Substitutions in a minibinder against a globin domain-containing protein

The target is a bacterial globin domain-containing protein.

Target sequence: MTLNTSVLKDTWRRANDENGGTRSLGLAFYKRLFEKYPGVKPLFSTPPEDQHKKLVASIGSIVAAVENQDRLVPYLQAMAIRHLRYKTENDHYAAVAENLVAVLGEHLSAEGDWTDEMKETWQSALKIVCDVMIEAASSPEKYAGSIESAGYQKDGFRKGDPRPWELDEAVKP

Starting binder: SKKKKEKKRRKEADKLFLRFLSLRPQLYKATKAGDDKAARATVAELKDLRKEVEKNPLIKDVLLDDVEDIIEDYEAR

Here is the predicted structure of the unmutated complex.
């Protein structure tokens, strides 16, 4: 089954359109996330204002790459393994995914239309991303060799990432 | 128009991310094989990528540190 990446890209652009007035998708995302899923709040160390810009950029890039799973999958696996150091749990990935779809629907309904097809397309894309990340987080030793073969560190840590004693979780989407 | 500029920036950012996803394993493979010519060519591509990432605010926060770290790590060896 092939994802409709033009739907993903078009809805993402529209949801980030400045014509939405004073609302931003990233700020709406964090507001709903902390209200609906307060348990994830300790994972963020930077003020939501700055964090939302990095999240929006990261999501857009991952979505753009979703057709290139051979390249994207090791990136996601390394990210998920890296997030274990920051005590990210599997249900945090699901919460982020549910929250994003809900906020997209709220923004696109206010700015235009939000169809069941658009919702299902996003749910399918985020399921692919979450399934990859949750599997890697559940069995990190199983994937350490394969992410190393793709050029990532076995523990998922990027060379420039802050060490745990220097931690700024805003740098880690 | 502002919308047209932003759409172009998003398309460019997407292409830069995909290039990054390809260049990282390419460098690893070349250095693991001891293929200095291929490794240097890949680092040159990474330096070109760095220049484009620096110019694009939609991708700079995602990739710039990672690209710079890869280049610096190679050059320190």

All structures and binding effects here are inferred by computation, not measured.

When D73->R is introduced into the starting binder, predicted binding is essentially unchanged. In helix 3, the aspartate forms a salt bridge with target K159. Arginine instead hydrogen-bonds to the backbone of target G151 and rests against Q153, while binder D65 comes near the like-charged target D161. The gains and losses may cancel, and the starting design stays.

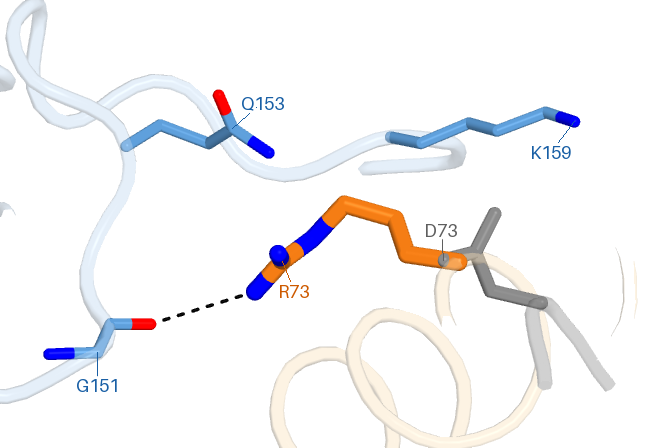
D73->R, with the old side chain gray, the new one orange, and target G151, Q153 and K159 blue. In every panel, a dashed line is a polar contact in that particular model; the description keeps to bonds found in a majority of the models.

Incorporating L21->E is predicted to reduce affinity sharply. The leucine, in helix 1, lies against target R71, L72 and Y75, and with glutamate there is no reliable bound structure. Burying a carboxylate here probably costs more than the nearby arginine can repay. L21 stays.

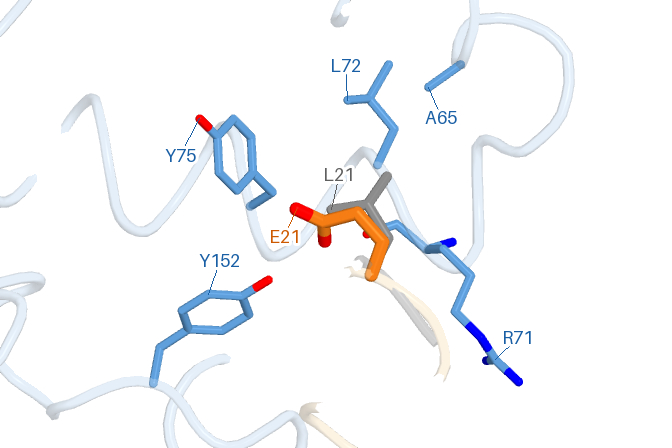
L21->E laid onto the earlier design's pose, with target A65, R71, L72, Y75 and Y152.

The short version for R24->N: binding is expected to improve. Asparagine at this helix 1 position keeps the hydrogen bond to the backbone of target G151 but no longer touches Y152, and binder F20 loses contact with target Y75. A shorter side chain may make the same bond while giving up less freedom of movement. This variant becomes the best design so far.

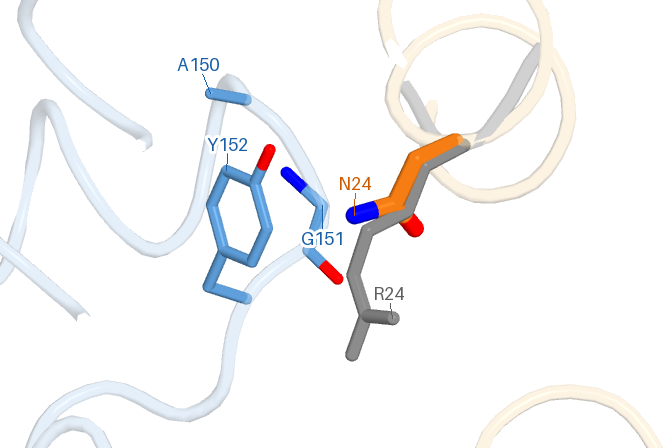
R24->N beside target A150, G151 and Y152.

If Y28->W + D69->E is engineered into this binder, the target is predicted to find it a looser partner. In helix 1, tryptophan keeps the tyrosine's contacts with target E148 and S149 but loses G151. In helix 3, position 69 trades contact with target R158 for a hydrogen bond to the K159 backbone, and binder D73 parts from that lysine. Either substitution could be responsible, and neither is kept.

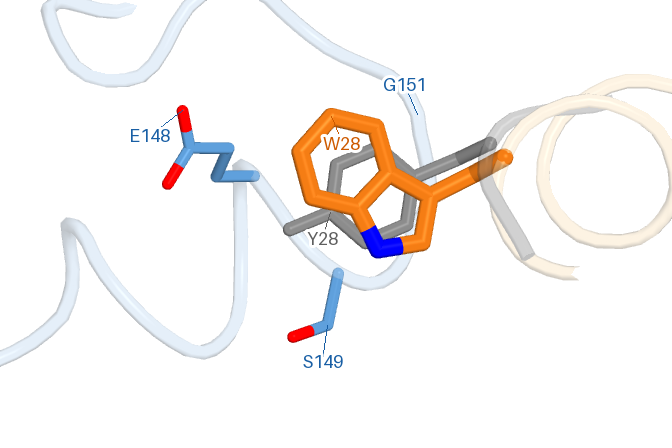
Y28->W beside target E148, S149 and G151.

Next is D14->E. Predicted call: little effect on binding. Both acids sit against target A64 from helix 1. Elsewhere, salt bridges form from binder R10 to target D17 and from binder E72 to target R158, while binder D66 loses its bridge to R158. This looks like a roughly even exchange, and D14 stays.

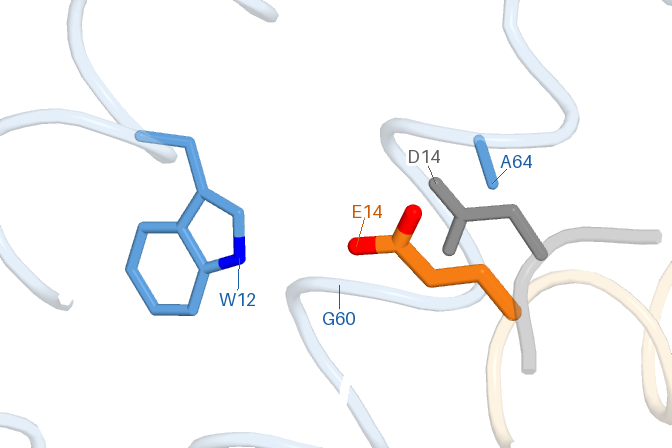
D14->E with target W12, G60 and A64.

After L18->Q + P25->F, the computed affinity is much lower. In helix 1, L18 touches target A65 and P25 touches target R71 and A150, but the variant cannot be placed with confidence. Glutamine may spoil a nonpolar contact, or phenylalanine may be too bulky for the proline's space. Both are dropped.

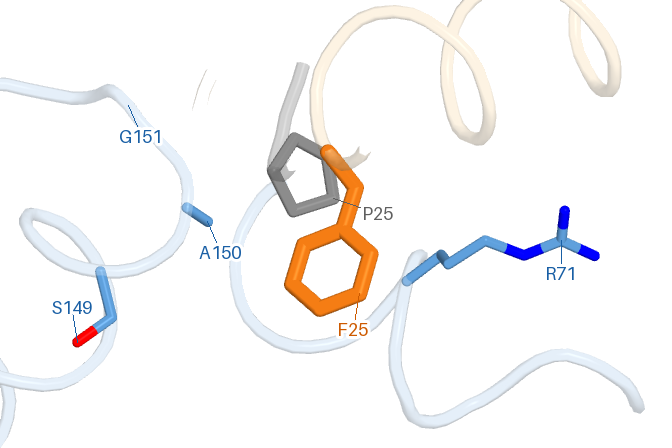
P25->F with target R71, S149, A150 and G151.

When D14->E + F20->Y is introduced into the best design so far, modelled binding is about the same. Position 14 still meets target A64. Tyrosine at 20, also in helix 1, keeps target Y152 and adds Y75, and binder E6 gains hydrogen bonding to target T22. The added contacts bring no evident benefit, and the pair is not kept.

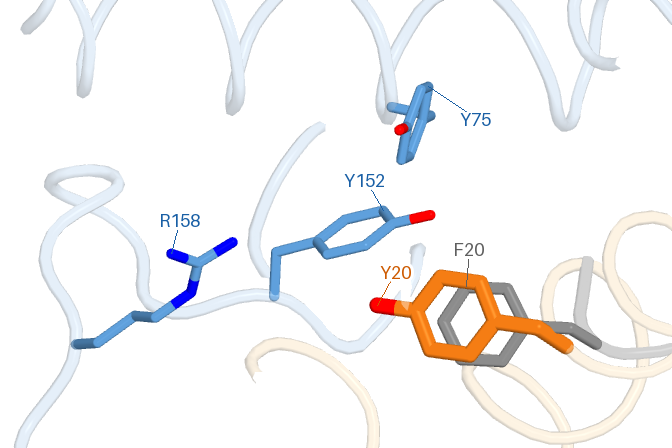
F20->Y with target Y75, Y152 and R158.

Incorporating F17->A + L21->I is expected to cut affinity severely. From helix 1, F17 covers target S61, A65 and Y75, and L21 meets target R71 and Y75. The variant has no trustworthy binding mode. Alanine removes the ring and isoleucine branches closer to the backbone, so either could disturb the fit around target Y75. Neither is carried forward.

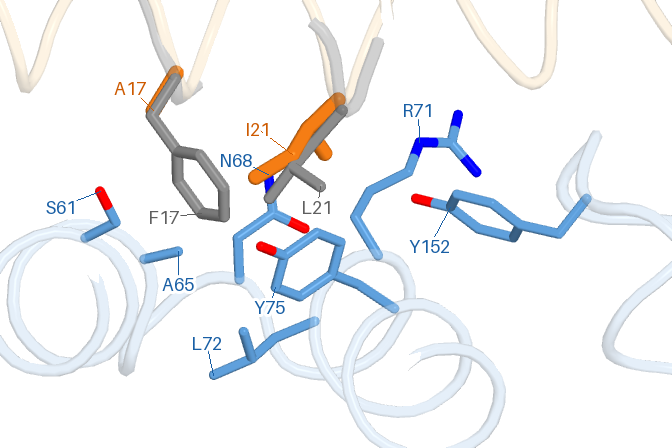
F17->A + L21->I laid onto the earlier design's pose, with target residues including S61, A65, R71 and Y75.

The short version for L21->F: much worse predicted binding. The leucine's contacts with target R71 and Y75 give way to an uncertain placement of the binder. Since both glutamate and phenylalanine fare badly here, the site seems to need leucine's size and shape as well as its hydrophobicity. L21 stays.

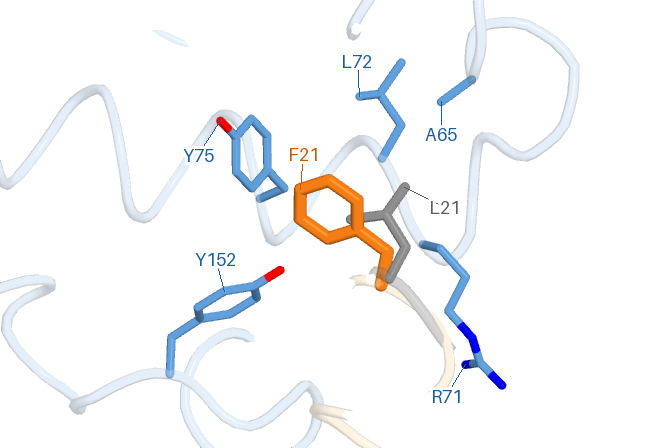
L21->F laid onto the earlier design's pose, with target A65, R71, L72, Y75 and Y152.

If E6->R + D73->R is built into the binder, the target is expected to find it a tighter partner. Position 6, in helix 1, makes no lasting target contact either way. Position 73 exchanges contact with target K159 for a hydrogen bond to the G151 backbone and packing against Q153. D73->R alone is neutral in the starting design, where it sacrifices a salt bridge that is already absent here. That may explain the difference, though E6->R could also contribute. The pair joins N24 in the best design so far.

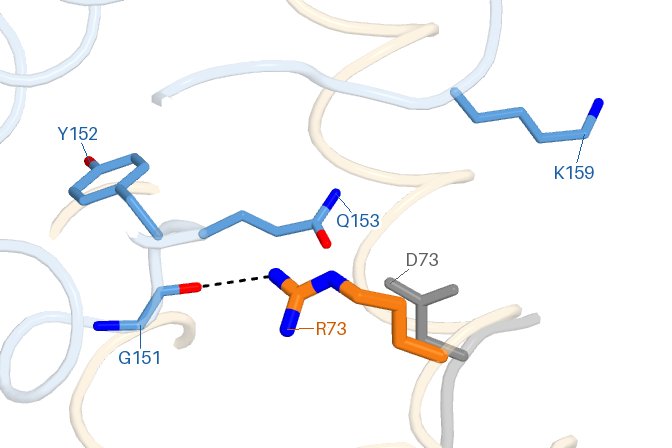
D73->R with target G151, Y152, Q153 and K159.

Now P25->N. Predicted call: reduces binding. Proline touches target R71 and A150, whereas asparagine keeps only R71. Binder N24 gains a hydrogen bond to the target A150 backbone and binder F20 meets target Y75, but binder K29 approaches the positive target R71. Lost packing and charge repulsion may outweigh the gains, and P25 stays.

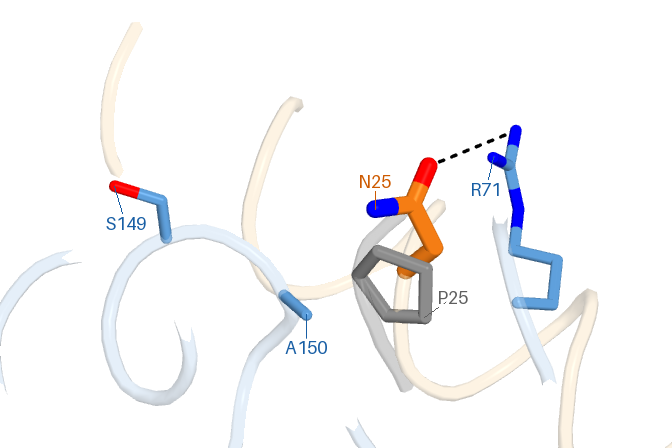
P25->N with target R71, S149 and A150.

After Y28->V + E45->Q, the predicted affinity is higher. Valine keeps contact with target S149 and gives up E148, while position 45, in helix 2, has no persistent target contact before or after. New hydrogen bonds link binder N24 to the target A150 backbone and binder D69 to target Q153. A smaller residue at 28 may let the binder settle against this stretch, but its effect is not separated from that of E45->Q. This becomes the best design so far.

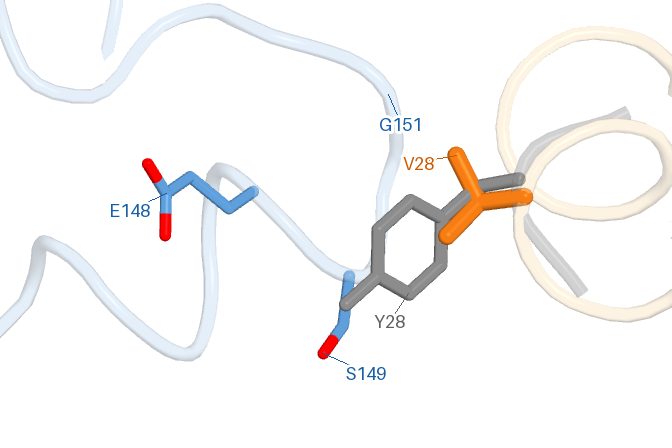
Y28->V beside target E148, S149 and G151.

When I70->V + E75->L is introduced into helix 3, computed binding is essentially unchanged. Either residue at 70 only grazes target G151, and neither residue at 75 engages the target steadily. The hydrogen bond from binder D69 to target Q153 disappears at no apparent cost. The pair is not kept.

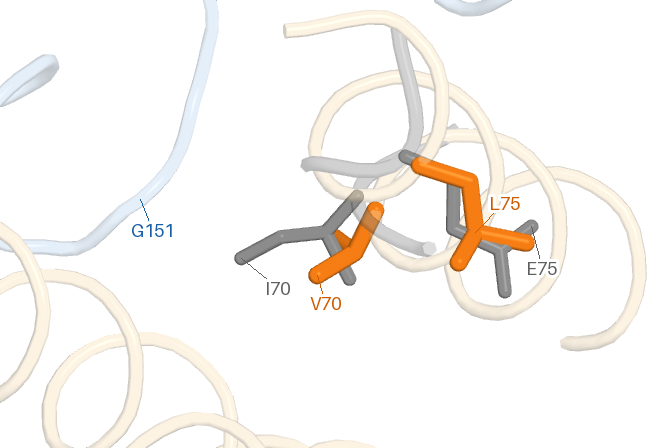
I70->V + E75->L with target G151.

Incorporating F17->L + R73->L is predicted to reduce affinity greatly, and no dependable complex emerges. Leucine at 17 replaces the ring lying on target S61, A65 and Y75. Leucine at 73 cannot supply the arginine's hydrogen bond to the target G151 backbone. Either loss could matter, so F17 and R73 both stay.

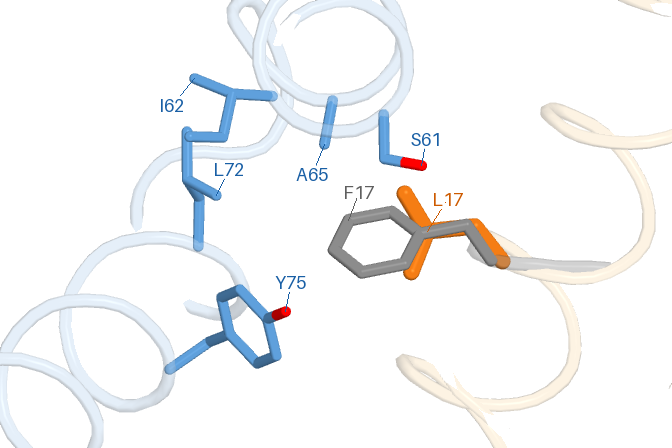
F17->L laid onto the earlier design's pose, with target S61, I62, A65, L72 and Y75.

The short version for K3->D + D66->N: no real change expected. K3, early in helix 1, only brushes target D17, and aspartate there holds no stable contact. In helix 3, asparagine at 66 still lies against target R158 but loses the salt bridge, and binder D69 loses its packing against target K159. That bridge appears dispensable, but the pair is not adopted.

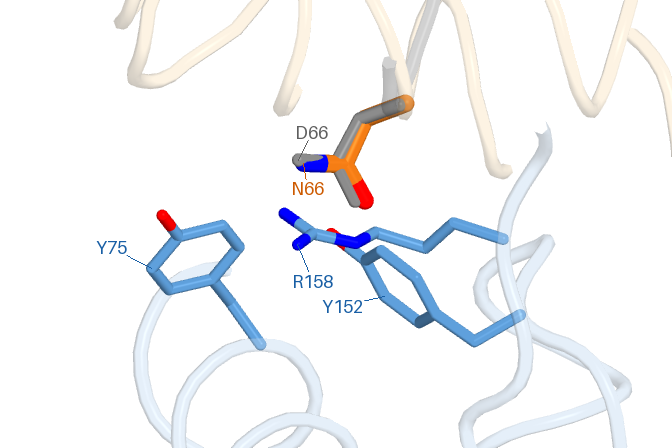
D66->N with target Y75, Y152 and R158.

If S22->G + R40->A is engineered into this binder, the target is predicted to find it much the same partner. Position 22, in helix 1, skims target R71 with either residue, and position 40, in helix 2, has no regular target contact. There seems little to gain or lose, and the best design so far stands.

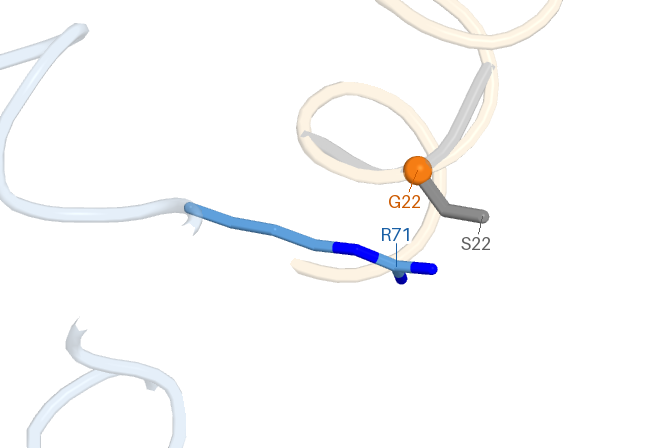
S22->G beside target R71.

On to P25->V + D66->E. Predicted call: strongly reduces binding. The binder shifts on the target. Position 25 leaves target A150 for P140, E141 and A144, and position 66 moves its salt bridge from target R158 to R82. Binder N24 also loses its hydrogen bond to the target G151 backbone. The contacts do not show which substitution drives the shift, and both are dropped.

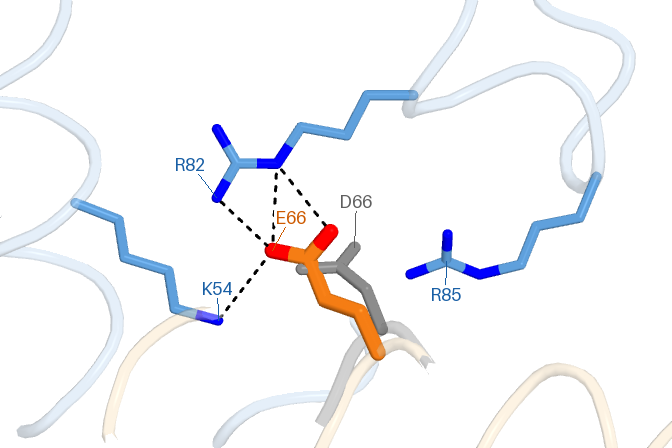
D66->E with target K54, R82 and R85, the earlier binder laid onto the variant's pose.

The best design overall carries E6->R + R24->N + Y28->V + E45->Q + D73->R. It is predicted to bind far better than the starting design, with a confidently modelled interface.

Final binder: SKKKKRKKRRKEADKLFLRFLSLNPQLVKATKAGDDKAARATVAQLKDLRKEVEKNPLIKDVLLDDVEDIIERYEAR

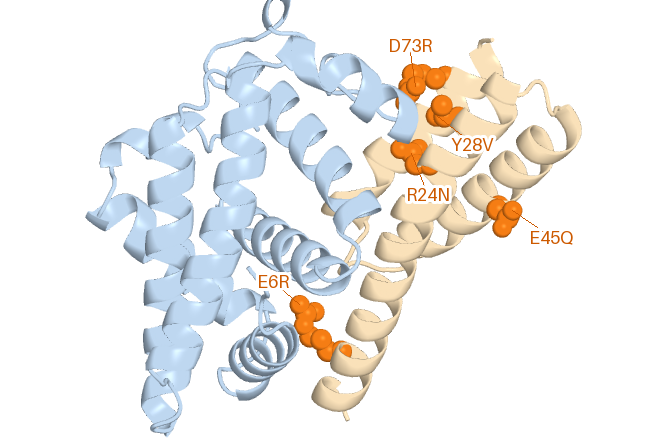
The final complex, with the target pale blue, the binder pale orange and side chains that differ from the start as orange spheres.

The predictions favor a closely fitted hydrophobic face on binder helix 1, where F17, L18 and L21 cover target S61, A65, R71 and Y75. The evidence is clearest for leucine at 21, which tolerates neither glutamate nor phenylalanine. Support for an aromatic ring at 17 and a nonpolar residue at 18 comes only from paired substitutions.

Along target S149 to Q153, they favor compact binder residues at 24, 25 and 28, together with hydrogen bond donors for the target backbone. Asparagine at 24 helps on its own, and proline is preferred to asparagine at 25. Valine at 28 and arginine at 73 each belong to an improving pair.

Acidic residues on binder helix 3, including D66, D69 and E72, complement target R158 and K159, although individual salt bridges seem exchangeable. The predictions argue against disturbing the hydrophobic face or replacing P25, and more tentatively against adding bulk at 28.